# A minibinder against UPF0319 protein VV0948

The target is UPF0319 protein VV0948 from Vibrio vulnificus.

Target sequence: ANLTLQKEITPQIVNGEGVTLQEVHNGNRIELKPGHNQIAVTIGQIVFEDGKRRKFDSQPLLLEFVAKPEQALTLEYGKFRTIDDAKKFENNPTVHLTDAQGNPVAFTMVQLYKGGLQGFRDYEREVADYNAQKAQKADSAPLVNHDPKAMDLKTAFKEMTRQEQQAFMQWAMQNLK

Starting binder: SMRSYLQRLAKLSKEEQAEKLLEIALAFVEQAQKMGYSQSMASRIGAGAREEFREELAKILAQ

All structures and outcomes here are computed predictions, and none has been checked by experiment.

## Helices 2 and 3 against the target's strands and helices

Step 1. Under L26N/Q31R/S43N, predicted binding is worse. In the starting binder, L26 rests against target F65, V66, A106 and F107, Q31 hydrogen-bonds to target W171, and S43 to the backbone of target M109. The variant cannot be placed reliably. Polar asparagine plausibly suits the hydrophobic strand patch poorly, but the edits are not separated. The start remains the current lead.

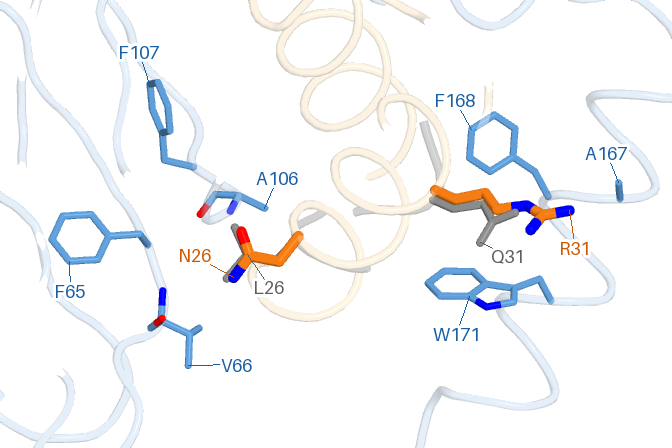
L26N and Q31R near target F65, F107 and W171, with old side chains gray, new ones orange and target residues blue. In every panel, a dashed line is a polar contact in that particular model; only those that persist from model to model count as bonds in the text.

Step 2. The Q31R/M41E/A47L variant is predicted to perform far better, and becomes the current lead. R31 still lies against target F168 and W171, without the hydrogen bond. Position 41 loses a marginal contact with target A156, and position 47 moves from target L153 to T108 as the binder shifts. Leucine's longer reach may help seat helix 3 on the strand, though the gain belongs to the set.

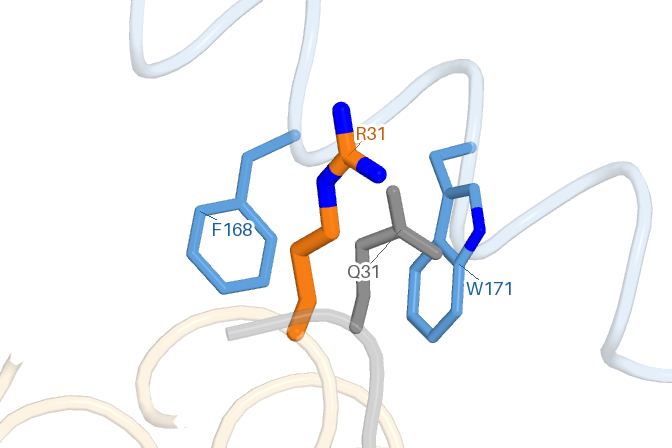
Q31R beside target F168 and W171.

Step 3. With Q39A/I45H, predicted binding moves downward. A39 keeps contact with target F107. Where I45 touches target A156, H45 hydrogen-bonds to target D152 and the backbone of L153 and K154 in a shifted pose. Polar groups must shed water to pair, so these bonds may not repay their cost.

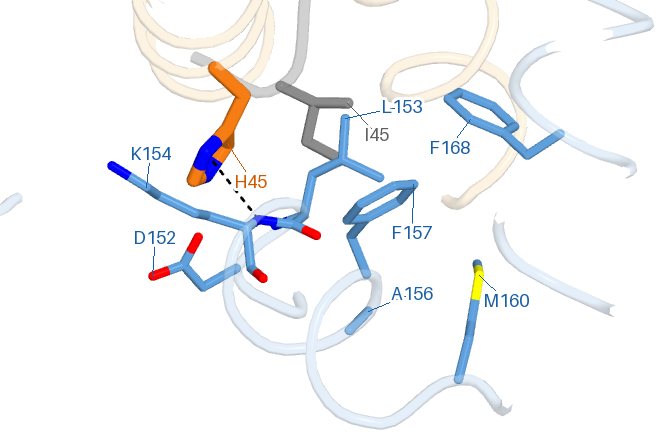
I45H among target D152, L153, K154 and A156.

Step 4. L26I/Q39E/S43Q raises a flag for a large predicted affinity loss. All three original residues meet the target's strands, including F107 to M109, and the variant has no dependable pose. Altered branching, added charge or extra length could each spoil that fit.

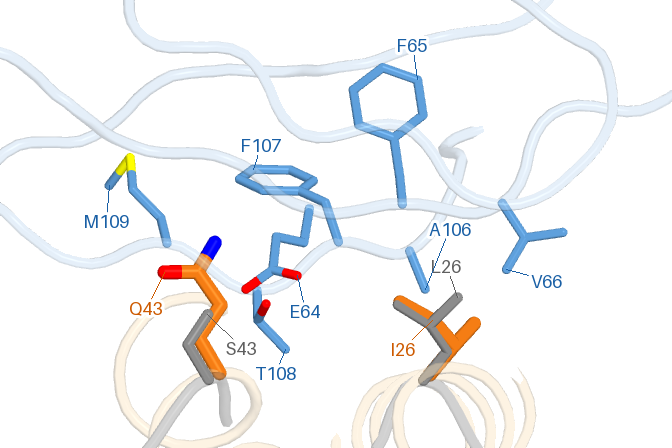
L26I and S43Q by target F65, V66 and A106 to M109.

Step 5. Under F28H/E55D, predicted binding is about the same, and the current lead stays. H28 gives up phenylalanine's contacts with target F168, M169 and A172, while D55 reaches target L143. The binder shifts and its E51 forms a salt bridge with target K137, which may offset the lost packing.

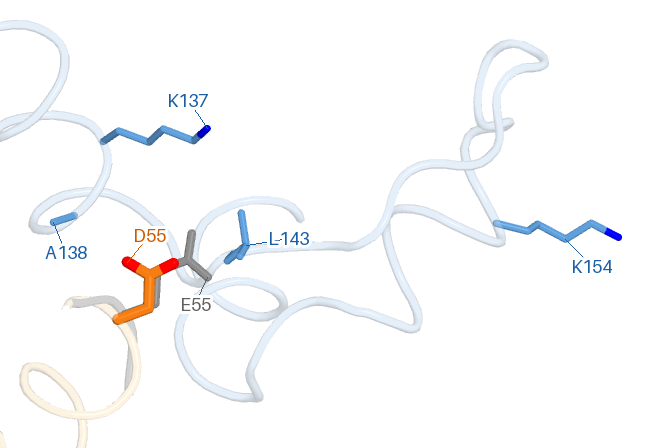
E55D with target K137, A138 and L143.

Step 6. The Q7K/R31Q variant probably performs worse than the current lead in the predictions. Position 7 has no lasting target contact in either form. Q31 regains its hydrogen bond to target W171, while binder K20 loses one to the backbone of target K177. This hints that arginine is preferable at 31, although an indirect effect of K7 remains possible.

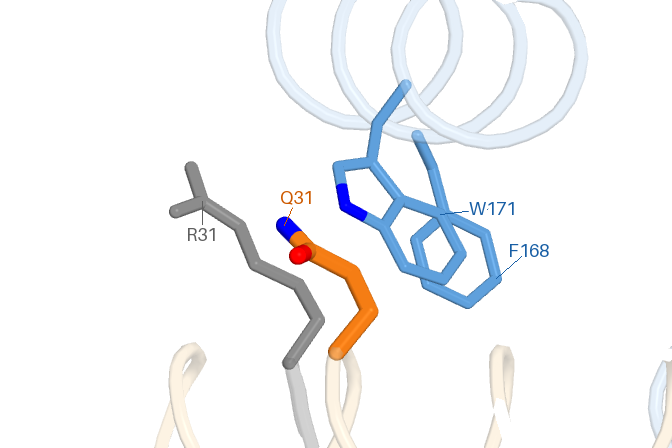
R31Q beside target F168 and W171.

## Helix 2 and the loop into helix 3

Step 7. With E19N/Y37V, predicted binding edges slightly upward, and both edits enter the current lead. N19 settles against target H36, which glutamate only grazes. In the loop, V37 meets target A150, replacing tyrosine's faint contact with target M160. Either closer fit could explain the gain.

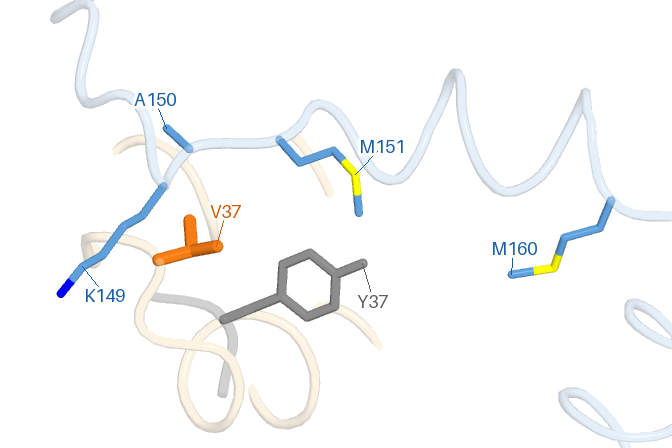
Y37V near target A150 and M160.

Step 8. A27F/V29F/S43F signals a large loss of predicted affinity. Beforehand, A27 touches target W171, V29 skims target A106 to T108, and S43 bonds to the backbone of target M109. No trustworthy pose emerges afterward. The rings may crowd the interface, and phenylalanine lacks serine's hydrogen-bonding hydroxyl.

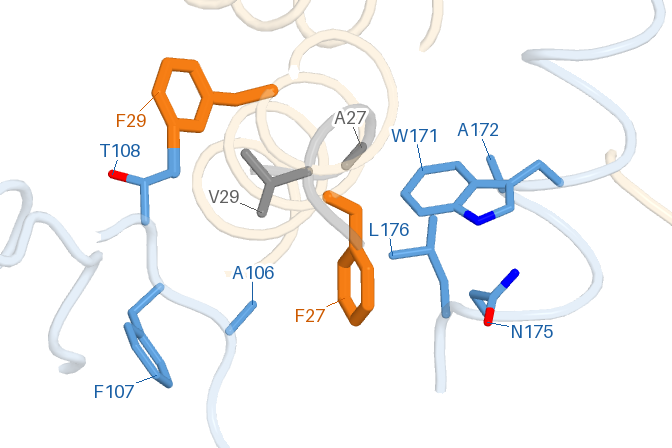
A27F and V29F with target A106 to T108 and W171.

Step 9. Under M2Y/S38G/Q39F, predicted binding is probably worse. Position 2 moves from target M169 to Q170, W171 and Q174, and G38 loses a slight contact with target D147. F39 lies against target F107 and M109 but cannot make glutamine's hydrogen bond to the F107 backbone. Binder R31 also leaves target F168 and W171, so the losses may outweigh the new packing.

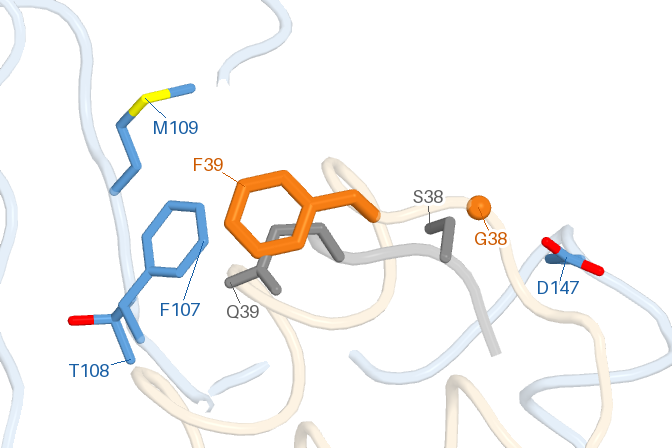
Q39F and S38G near target F107, M109 and D147.

Step 10. The N19Q/E23F variant is expected to perform on par with the current lead, and is not kept. Q19 loosens from target H36, while F23 reaches target V66, L176 and K177. Binder L26 meanwhile leaves target F65 and V66, suggesting that one hydrophobic contact is traded for another.

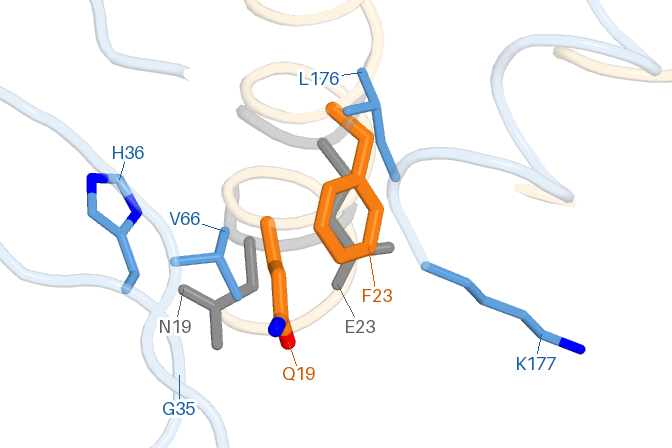
E23F and N19Q with target H36, V66, L176 and K177.

Step 11. E23L/A32D/Q39V flags a large predicted drop in affinity. Originally, E23 and A32 only brush target L176 and L153, respectively, while Q39 bonds to the backbone of target F107. The variant's placement is uncertain. Valine cannot supply that bond, and aspartate may bring charge too near a hydrophobic surface.

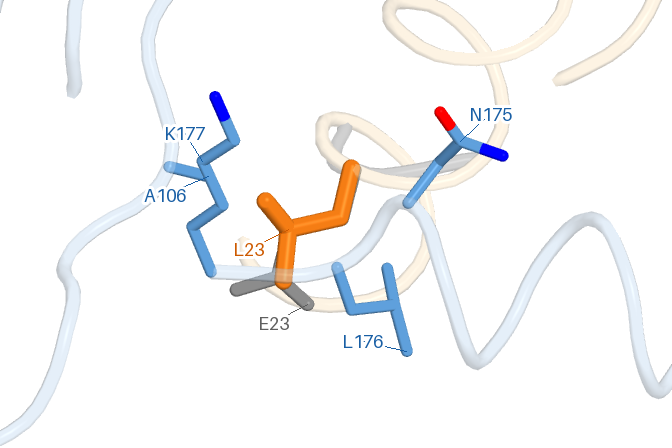
E23L near target N175, L176 and K177, with the old binder laid onto the new pose.

Step 12. Under E23Y/V29Y, modelled binding is far worse. Both original residues touch the target only lightly, and the variant finds no convincing pose. Since a ring at 23 is tolerated in step 10, bulk at 29, beside target A106 to T108, is the likelier problem.

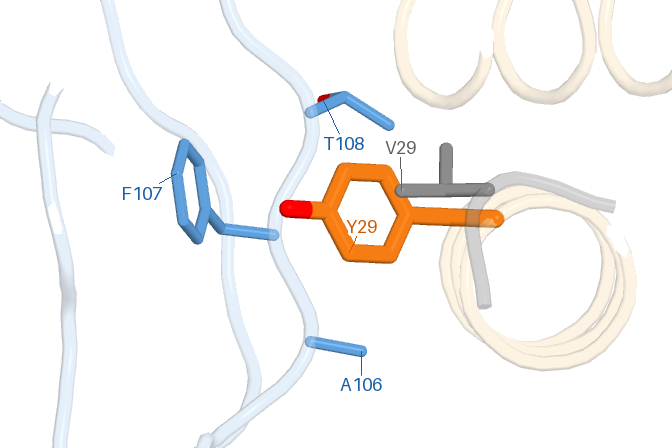
V29Y beside target A106, F107 and T108.

Step 13. Under N19Y/L22N, predicted binding is also far worse. Y19 retains contact with target H36. L22 leans on target H36 and E64, whereas N22 hydrogen-bonds to both in a shifted pose that takes binder L26 off target A106. Polar bonds may be a poor substitute for leucine's packing, though tyrosine could share the blame.

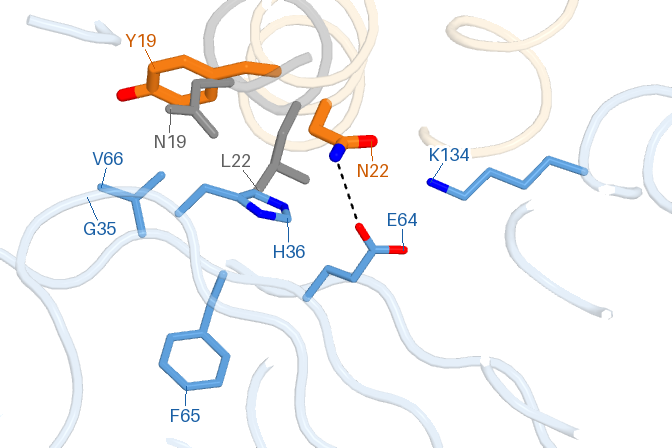
L22N and N19Y with target H36 and E64 to V66.

## The loop and the length of helix 3

Step 14. The V37Y/E41T variant is predicted to match the current lead, which stays. Position 37 exchanges target A150 for M160. T41 keeps contact with target A150 and adds hydrogen bonds to its backbone and to target D147. The contacts do not explain why these additions bring no net gain.

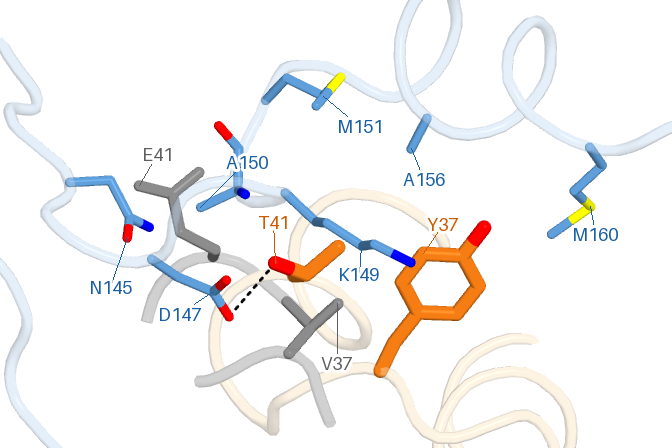
E41T and V37Y near target D147, A150 and M160.

Step 15. With A49D/E52W, predicted binding heads sharply downward. Unlike alanine, D49 engages the target, forming a salt bridge with K154, while position 52 remains peripheral. The binder shifts, separating R31 from target W171 and F53 from target M169, and breaking Q39's bond to target F107. Those losses probably outweigh the salt bridge.

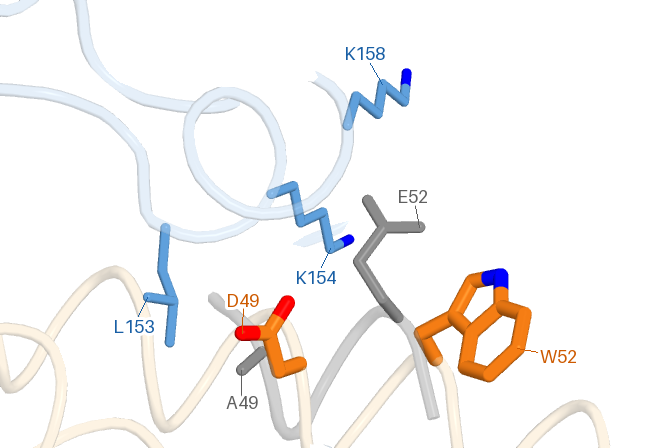
A49D and E52W near target L153, K154 and K158.

Step 16. N19E/S40Q signals a predicted affinity gain and becomes the current lead. Restored E19 only grazes target H36, and Q40 trades serine's hydrogen bond to target N92 for light contact with target N91 to P93 and Q111. These looser contacts do not explain the improvement.

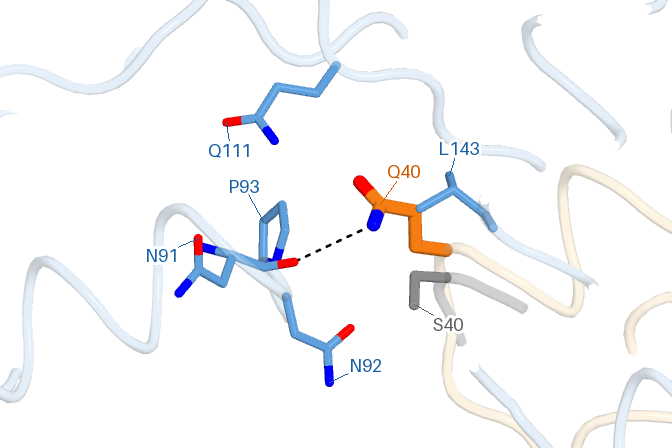
S40Q beside target N91, N92, P93 and Q111.

## The whole interface

The best design carries Q31R/Y37V/S40Q/M41E/A47L. It is predicted to bind far better than the start, with a confidently modelled interface.

Final binder: SMRSYLQRLAKLSKEEQAEKLLEIALAFVERAQKMGVSQQEASRIGLGAREEFREELAKILAQ

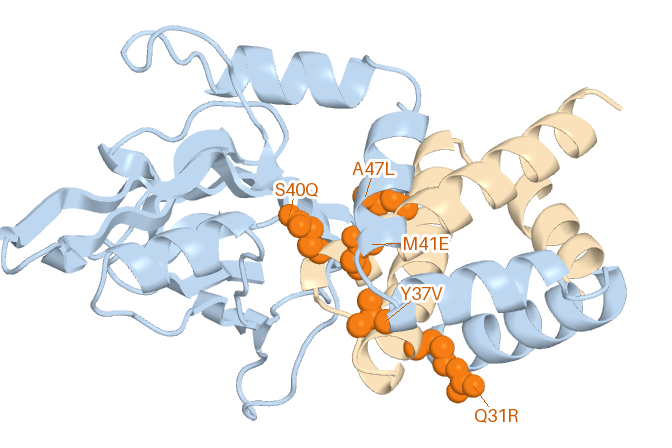
The final complex, with the target pale blue, the binder pale orange and side chains that differ from the start as orange spheres.

The predictions favor hydrophobic packing on the target's strands: binder L22 against H36 and E64 to V66, binder L26 against V66, A106 and F107, and binder L47 against T108. Beside these, they favor neutral polar side chains that reach the target backbone, with Q39 bonding to V95 in the final model and the small S43 to M109. Binder R50 adds a salt bridge to target E64.

On the target's helical side, binder Y5, I24, A27, F28 and F53 cover a nonpolar surface including F168, M169, A172, M173 and L176, although one variant tolerates histidine at 28. The long side chain of binder R31 lies against target F168 and W171.

Because the edits come in groups, the cautions are inferences. The predictions disfavor asparagine at binder positions 22 and 26, aromatic bulk at 29, larger residues at 43, and replacing Q39. They also give little reason to add hydrogen bonds or salt bridges at the expense of established packing.